# Side-chain replacements in a minibinder against phosphopantetheine adenylyltransferase

The target was phosphopantetheine adenylyltransferase from Microbacteriaceae.

Target sequence: MSSIAVVPGSFDPVTLGHLDVIRRAATIFDELHVLVVHNPGKSAMLPIAERVNLLQKSIDEDPEMPDNITVASWSVGLLVDYCTEVGANVLVKGIRSQIDVAYETPMVLMNRSLAGVETIFLLPEPSHSHVSSSLVRQVAALGGDVSEYVPPAVAQFLDKTRPA

Starting binder sequence: DEEFREALRELAENTPDYERLVEILIRFVRYFRDYLEAYEGFDDREVAEYFVAHLYGDDDPEFRRRR

The two are predicted to dock like this:
């Protein structure tokens, strides 16, 4: 049977750290779904469709990216409901430190209890691990250059949408 | 323990609105508080809202940095 894993996130926007985790996960599983989600507790900078588009373009432009990746969105239920629908038993999350694991542990156990889904943690290269989408959004809002932290498609998009 | 299982069942079957999800998760946080050492210093609602984000597949790295 084929192994299917899901890398979830808001990807608002996708960062080089996200792509690092996606690339690594795609080498481990038969199929990888990169899932753009909506967090009902906060407002996103970009519409879901744009986040999906930027993700897909960034994956397509990366010559080291495996070809077993599906980009999708899910805004109609819990994360584990998507996993059940597509037959994925594994979530993959990037971590940067021991403290990340401590924060994730209750949720790992909750998702297992809800749907039988297990969680695997991957460590991206340290050079990619210090910059979050939130930091990217903050720097971009102040007019800063984020090109070192995001894929070229994202950098080009943010340049085009900057106020004059 | 049985309250915990019932609350999980409610989450799985209903997909409640945001405020209802937060209320459910506040009960989890209070029940398990002694086992949530990583969240020491955050109030029950803050932790519950963080858990709701994860149930939808997002995390809040700013939450982790506030401490």
């Amino acid at each position: 049977m084929s192994s299917i894993a899901v890398v979830p996130g808001s990807f608002d926007p996708v960062t080089l750290g996200h792509l690092d985790v996606i690339r690594r996960a795609a080498t481990i599983f038969d199929e990888l779904h990169v899932l753009v989600v909506h967090n009902p507790g906060k407002s996103a900078m970009l519409p879901i469709a744009e986040r999906v588009n930027l993700l897909q373009k960034s994956i397509d432009e990366d010559p080291e990216m495996p070809d077993n990746i599906t980009v999708a969105s899910w805004s109609v239920g819990l994360l584990v409901d998507y996993c059940t629908e597509v037959g994925a038993n594994v979530l993959v999350k990037g971590i940067r430190s021991q403290i990340d694991v401590a924060y994730e542990t209750p949720m790992v156990l909750m998702n297992r209890s809800l749907a039988g889904v297990e969680t695997i943690f991957l460590l991206p290269e340290p050079s990619h691990s210090h910059v979050s989408s939130s930091l990217v959004r903050q720097v971009a809002a102040l007019g800063g250059d984020v090109s070192e932290y995001v894929p070229p498609a994202v950098a080009q998009f943010l340049d085009k949408t900057r106020p004059a | 323990d049985e309250e915990f299982r019932e609350a999980l069942r409610e989450l799985a079957e209903n997909t409640p609105d945001y405020e209802r999800l937060v209320e459910i998760l506040i009960r989890f946080v209070r029940y398990f508080r002694d086992y949530l050492e990583a969240y020491e210093g955050f109030d029950d609602r803050e932790v519950a809202e963080y858990f709701v984000a994860h149930l939808y597949g997002d995390d809040d790295p700013e939450f982790r940095r506030r401490r």

All structures and effects on binding described here were predicted by computation, and none was measured in an experiment.

## 1. F4Y

The first mutant added a hydroxyl to F4, a residue in the binder's first helix with no consistent target contact. Predicted binding was about the same as for the parent, meaning the best design so far, here the starting sequence. Y4 only grazed target S113, probably too lightly to matter, while the backbone of binder A38 gained a hydrogen bond to target Y103. The parent was kept.

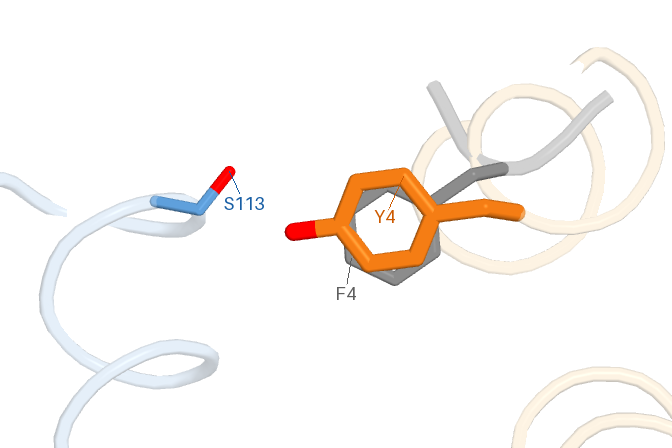
F4Y beside target S113, with the old side chain in gray, the new one in orange and the target in blue. Each close-up shows one of several predicted models, with close polar atoms joined by dashes; the text goes by what most predictions agree on, which may be fewer bonds.

## 2. P61D

Binder P61, in the loop after the third helix, rested against target S132. Replacing it with aspartate left the expected affinity essentially unchanged, and proline stayed. D61 only brushed S132. Binder D60 gained a salt bridge to target K42 and binder R65 a hydrogen bond to target S132, but binder E62 lost its bond to target S134, so the changes may have offset one another.

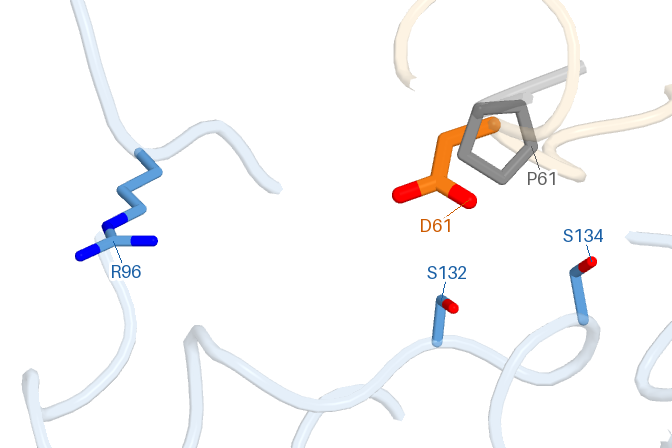
P61D with target R96, S132 and S134.

## 3. A7I

Isoleucine replaced A7, a first-helix binder residue that made no lasting contact with the target. The mutant was expected to be a much stronger binder and became the parent.

I7 itself met target M110 only lightly, but binder F4 and L8 now lay against target S113, and binder L11 against M110. Binder L25 and L55 lost their packing with M110, and binder E62 its hydrogen bond to target S134. The larger hydrophobic side chain may have helped by reseating the first helix, since its own contact seemed too small to explain the gain.

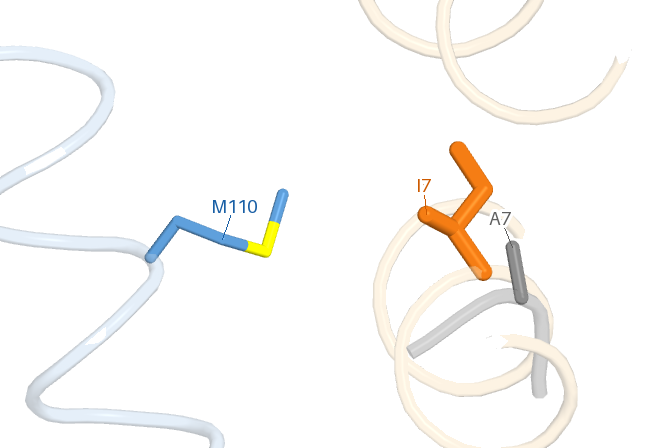
A7I with target M110.

## 4. Y39L

Binder Y39, in the loop between the second and third helices, leaned on target Y103 and hydrogen-bonded to its backbone. Leucine in its place was predicted to weaken binding greatly and was not kept. L39 still touched Y103 but could not make that bond. Binder A38 also lost contact with target A102, although binder F28 reached target P106. The ring and the hydroxyl were removed together, so either loss could have been responsible.

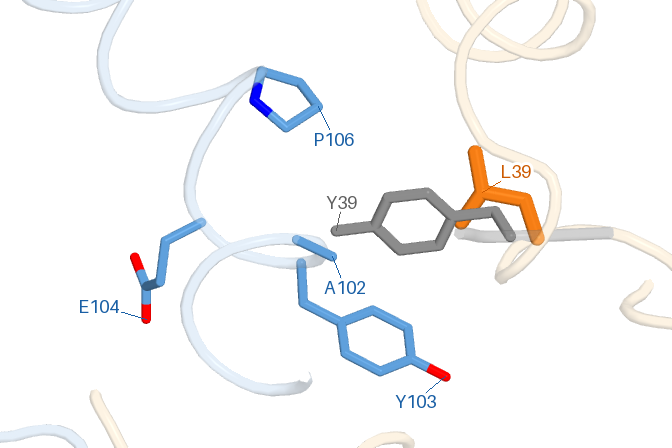
Y39L with target A102, Y103, E104 and P106.

## 5. F28Y

In the binder's second helix, F28 sat against target M107 and M110. The calculation neither favored nor disfavored tyrosine here, so the parent stood. Y28 kept both methionine contacts, touched target P106 and hydrogen-bonded to its backbone, while the backbone of binder A38 bonded to target Y103. A hydroxyl gives up bonds to water when it enters an interface, which may explain why the additions brought no clear benefit.

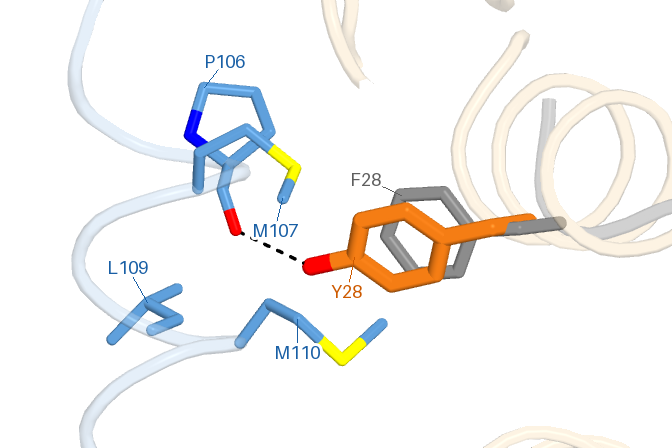
F28Y with target P106, M107, L109 and M110.

## 6. D58Q and D59S

Two aspartates in the binder's last loop became glutamine and serine. D58 had hydrogen-bonded to target S10 and N39 and formed a salt bridge with target K42. D59 had touched target G9 and bonded to target H18 and the S10 backbone. Together, the replacements were expected to reduce affinity sharply, and both were dropped.

Q58 kept the hydrogen bonds but lost the salt bridge, and S59 turned to target K93 and E104. Binder G57 lost its backbone bond to target G9, while binder D60 traded hydrogen bonds to target K42 and S134 for a salt bridge with K42. Removing both charges probably disturbed the fit of the whole loop, though neither replacement could be blamed alone.

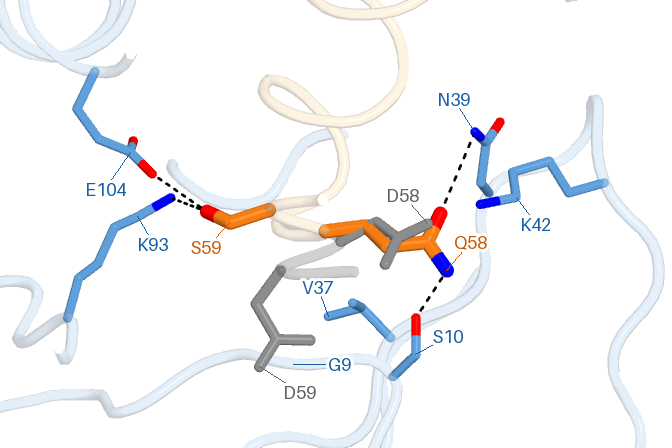
D58Q and D59S with target G9, S10, N39, K42, K93 and E104.

## 7. P16N and Y39F

This mutant changed two binder loop residues: P16, which had no stable target contact, and Y39, which touched target Y103 and bonded to its backbone. The pair was predicted to strengthen binding and was carried forward.

N16 hydrogen-bonded to the backbone of target V76 and G77. F39 stayed against Y103 without the hydroxyl's bond, and binder H54 lost its bond to target E104. The new backbone contacts were a plausible source of the gain, but the replacements were not tested separately. Set beside Y39L, the result suggested that the ring at position 39 mattered more than the hydroxyl.

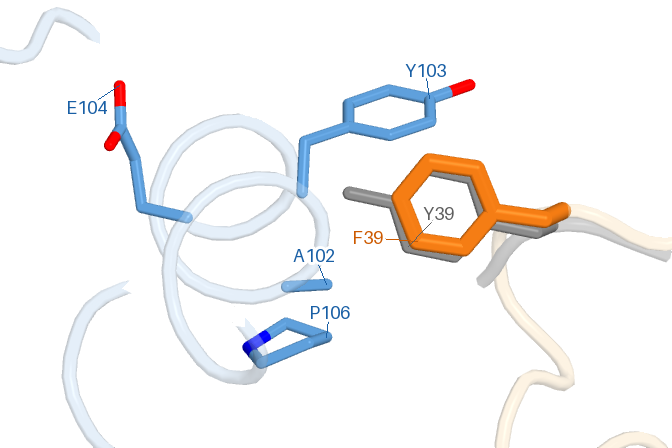
Y39F with target A102, Y103, E104 and P106.

## 8. F4Y

Tyrosine again replaced binder F4, which in this parent lay against target M110 and S113. No appreciable change in affinity was predicted, and the parent was retained. Y4 kept both contacts and added a hydrogen bond to S113, while binder H54 regained its bond to target E104. Competition from water may have left these bonds with little net value.

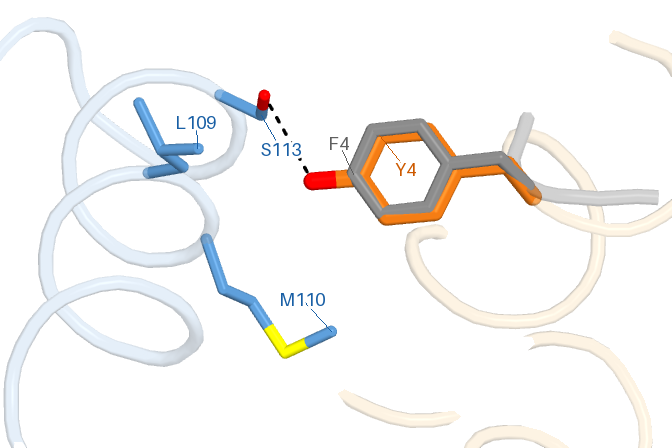
F4Y with target L109, M110 and S113.

## 9. P61D

Binder P61, now only skimming target K42, was again changed to aspartate. The mutant was expected to bind about as well as the parent and was set aside. D61 found no steady partner. Binder D60 exchanged its packing against target S134 for a salt bridge with K42, binder F39 reached target P106, and binder Y50 bonded to the backbone of target Y103. Position 61 itself appeared to contribute little with either side chain.

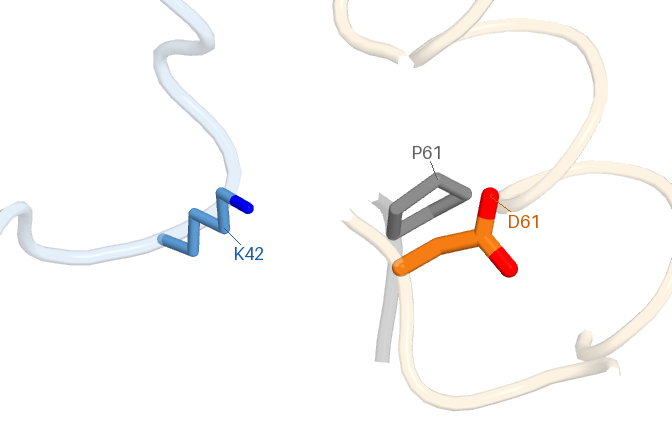
P61D with target K42.

## 10. T15V and F39L

Valine replaced binder T15, a loop residue touching target L78, and leucine replaced binder F39, which rested on target Y103. The calculation strongly disfavored the combination, so the parent stayed. V15 preserved the L78 contact, whereas L39 no longer held any consistent contact, and binder F28 gained one with target P106. Given the earlier Y39L result, loss of the aromatic ring was the likelier cause, although a cost from V15 could not be excluded.

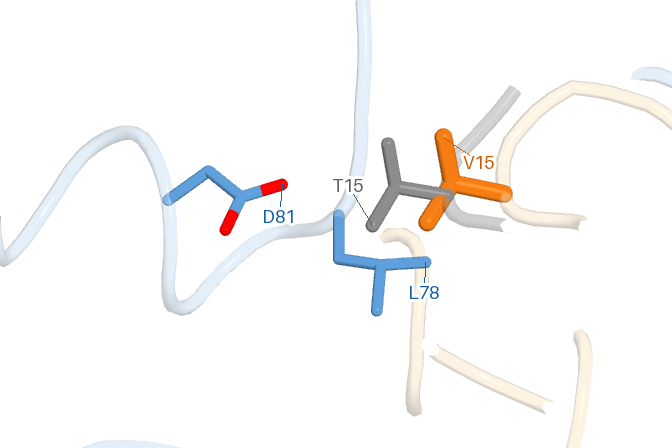
T15V with target L78 and D81.

## 11. A38K and F51L

Binder A38, in a loop against target A102 and Y103, became lysine, while third-helix F51, against target P106 and M107, became leucine. This mutant was expected to be a far weaker binder and was discarded.

K38 kept its neighbors and made a backbone hydrogen bond to Y103, but L51 reached only M107. Among other shifts, binder L25 and L55 gained contact with target M110 as binder F4 lost it, and binder D59 let go of target G9 and S10. Poorer coverage of P106 may have been costly, as may a charge near nonpolar surface, but the two effects were not separated.

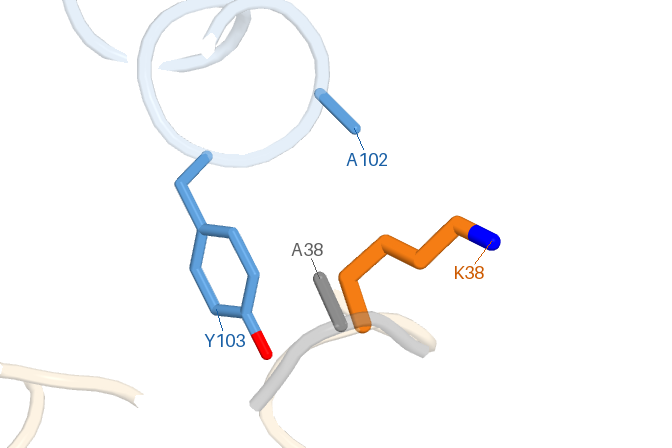
A38K with target A102 and Y103.

## 12. H54W and D58N

Tryptophan replaced binder H54, which touched target M107 from the third helix. Asparagine replaced binder D58, the partner of target S10, N39 and K42. Predicted binding weakened, and neither replacement was kept.

W54 spread across target K93, M107 and V108 and hydrogen-bonded to target E104. N58, however, made only glancing contacts, without the aspartate's hydrogen bonds or salt bridge, and binder D60 lost contacts with target K42 and S134. As in mutant 6, the result fitted a need for negative charge at position 58, though the bulky tryptophan might also have displaced the loop.

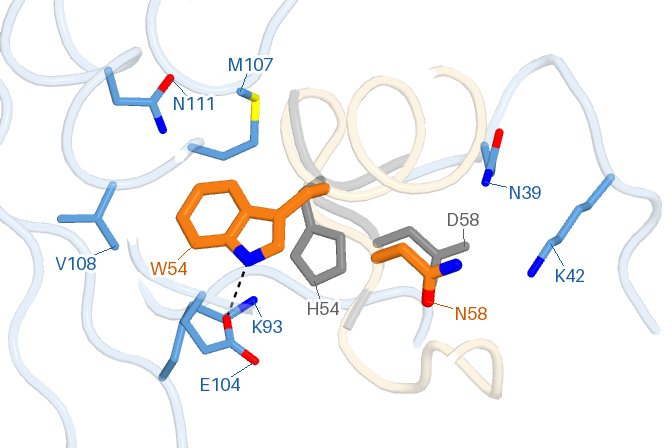
H54W and D58N with target N39, K42, K93, E104, M107 and V108.

## 13. I7Y

Binder I7, in light contact with target M110, was changed to tyrosine. The replacement was expected to reduce affinity, so isoleucine remained. Y7 had no persistent target contact, although binder L25 now settled against M110. Since isoleucine had also outperformed alanine, this position seemed to suit a medium-sized aliphatic side chain, for reasons the direct contacts did not fully reveal.

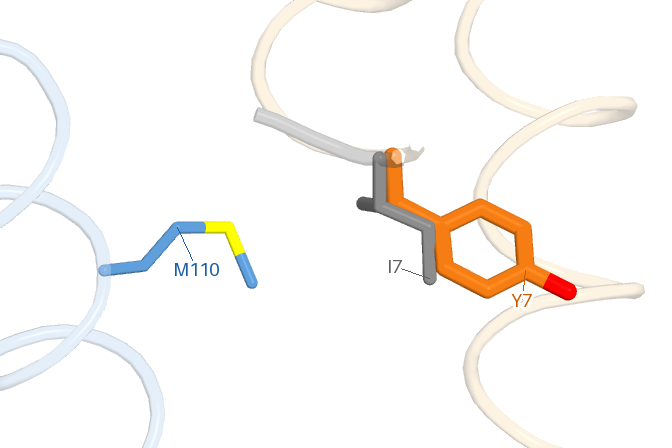
I7Y with target M110.

## 14. L8Y

The next binder residue, L8, nestled against target S113 and L114. Tyrosine here was disfavored by the calculation and was not carried forward. Y8 only grazed those residues, suggesting that the long ring fitted less snugly than leucine. Binder R64 also came near the like-charged target R96. New contacts from binder H54 to target E104 and from binder L55 to target M110 apparently did not compensate.

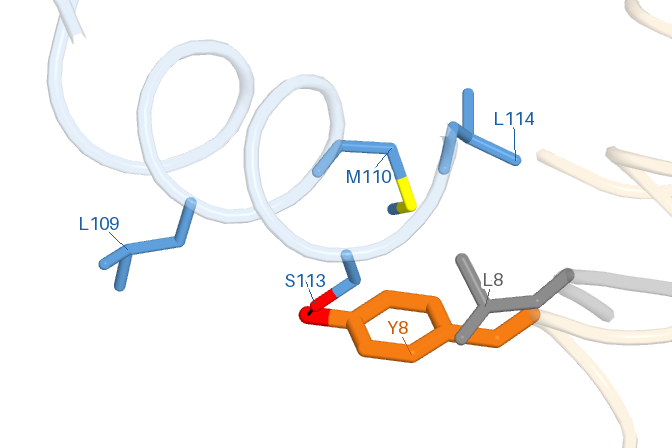
L8Y with target L109, M110, S113 and L114.

## 15. L25F and A53N

Phenylalanine replaced L25 in the binder's second helix, and asparagine replaced A53 in its third. The old residues had only brushed target M110 and N39, respectively. A large loss of affinity was predicted, leaving the parent in place.

Both new residues made closer contacts: F25 lay against target M107 and M110, and N53 hydrogen-bonded to N39. Contacts also appeared at target Y103, E104 and P106. However, binder G57 and D59 lost their hold on target G9 and S10, so the local gains may have come at the expense of the loop's anchorage.

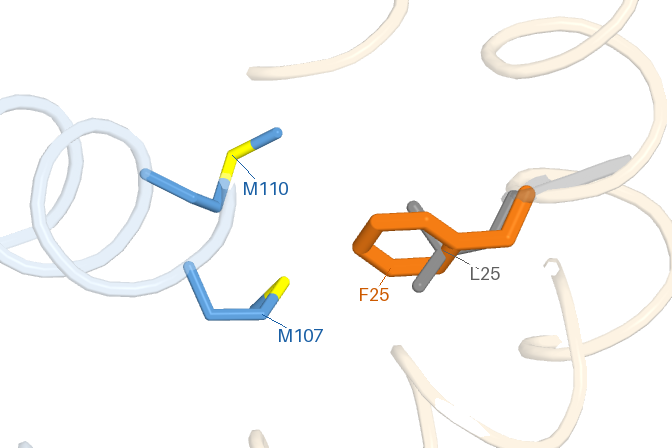
L25F with target M107 and M110.

## 16. F4Y and L11V

In the binder's first helix, F4, touching target M110 and S113, became tyrosine, and L11, touching M110, became valine. The pair was expected to enhance affinity, and this mutant became the parent.

Y4 hydrogen-bonded to S113, and V11 lay against target L114. Binder L8 and L25 took up contact with M110, and binder F28 with target M107. Because F4Y alone had made little difference in the same parent, the gain probably required V11, by itself or together with Y4. The smaller side chain may have let its neighbors settle more closely around the methionines.

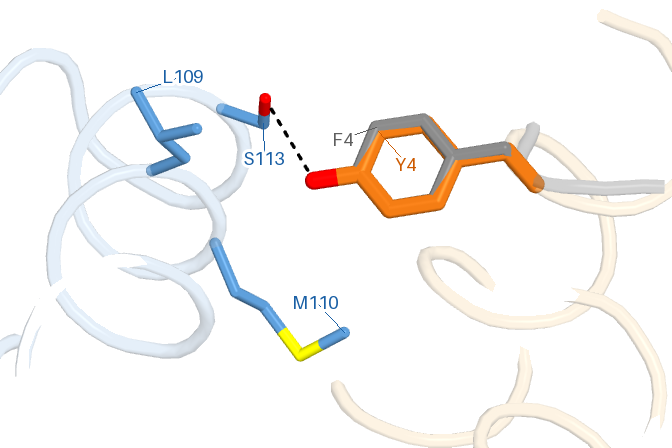
F4Y with target L109, M110 and S113.

## 17. F39L

Binder F39, still resting on target Y103, was replaced by leucine with no other change. The mutant was predicted to bind much more weakly and was rejected. L39 still touched Y103, but binder A38 lost target A102, and binder F28 shifted from target M107 to P106. With no hydroxyl or second replacement involved, this comparison isolated the ring, whose broad, flat face probably fitted against Y103 better than leucine could.

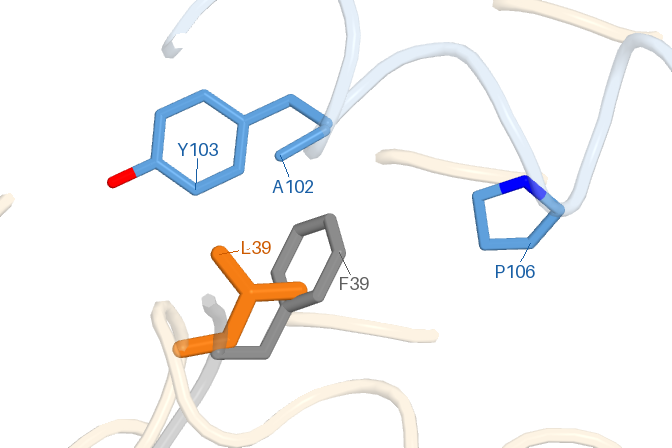
F39L with target A102, Y103 and P106.

## 18. F51E and E62D

Glutamate replaced binder F51, which covered target P106 and M107, and aspartate replaced binder E62, a loop residue lying against target K42. The calculation disfavored this mutant, and the parent was kept. E51 retained both neighbors, while D62 made only faint contact with target K42 and R137. Placing a carboxylate on nonpolar surface was a likely penalty, though shortening residue 62 may have contributed.

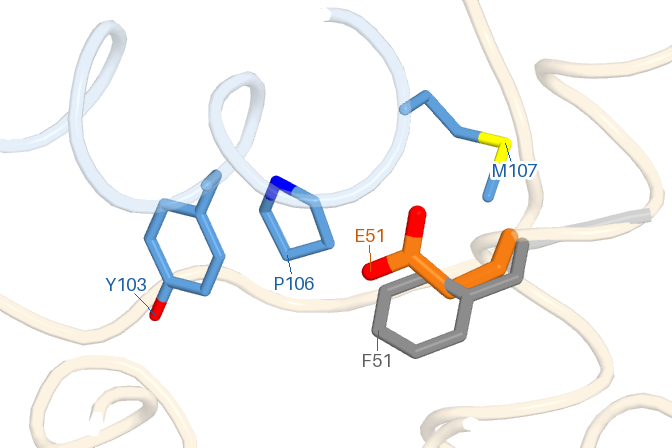
F51E with target Y103, P106 and M107.

## 19. H54T and Y56Q

Two residues in the binder's third helix became threonine and glutamine. H54 had touched target M107 and hydrogen-bonded to target E104, and Y56 had lain across target P40, G77 and L78. Expected affinity hardly moved, so the parent stood.

T54 kept the M107 contact, and Q56 lightly touched target V37 through P40, G77 and L79. Binder Y50 gained a bond to the backbone of target Y103, while binder L25 lost target M110. The contacts did not clearly explain why losing both rings was tolerated.

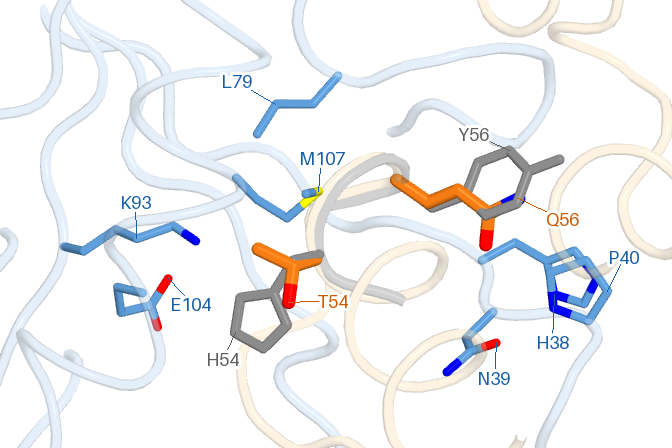
H54T and Y56Q with target H38, N39, P40, L79, E104 and M107.

## The best design and what the predictions favored

Mutant 16 was the best design overall, carrying F4Y, A7I, L11V, P16N and Y39F. It was expected to be a much stronger binder than the start, and its interface was modelled with confidence.

Final binder sequence: DEEYREILREVAENTNDYERLVEILIRFVRYFRDYLEAFEGFDDREVAEYFVAHLYGDDDPEFRRRR

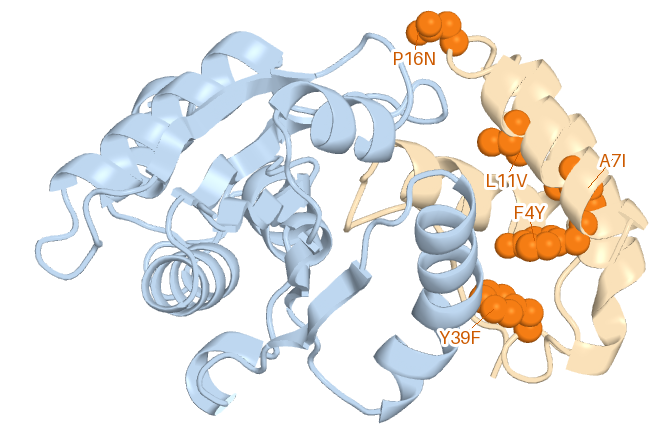
The whole final complex, with the target in pale blue, the binder in pale orange and the side chains that differ from the start as orange spheres.

The predictions favored well-fitted hydrophobic side chains along the target's helical stretch from A102 to L114. The clearest preference was for an aromatic ring at binder position 39, against target Y103. Binder F51 covered target P106 and M107, and binder L25, F28 and L55 gathered around target M107 and M110. In the binder's first helix, the favored set was isoleucine at 7, leucine at 8, and valine at 11 together with tyrosine at 4.

On the polar part of the site, the predictions favored an intact acidic binder loop. Binder G57 paired with the backbone of target G9, binder D58 engaged target S10, N39 and K42, binder D59 bonded to target S10 and H18, and binder D60 formed a salt bridge with target R137. Binder N16, introduced alongside F39, added a hydrogen bond to the backbone of target G77.

By these calculations, the binder replacements to avoid were leucine at 39 and tyrosine at 7 or 8. Mutants that removed the ring at 51, neutralized D58, or combined L25F with A53N were also disfavored, although that evidence came only from paired replacements. P61D, F28Y and the H54T and Y56Q pair were tolerated without clear benefit. Added contacts alone did not ensure better predicted binding, and every mutant that loosened the acidic loop from target G9 fared much worse.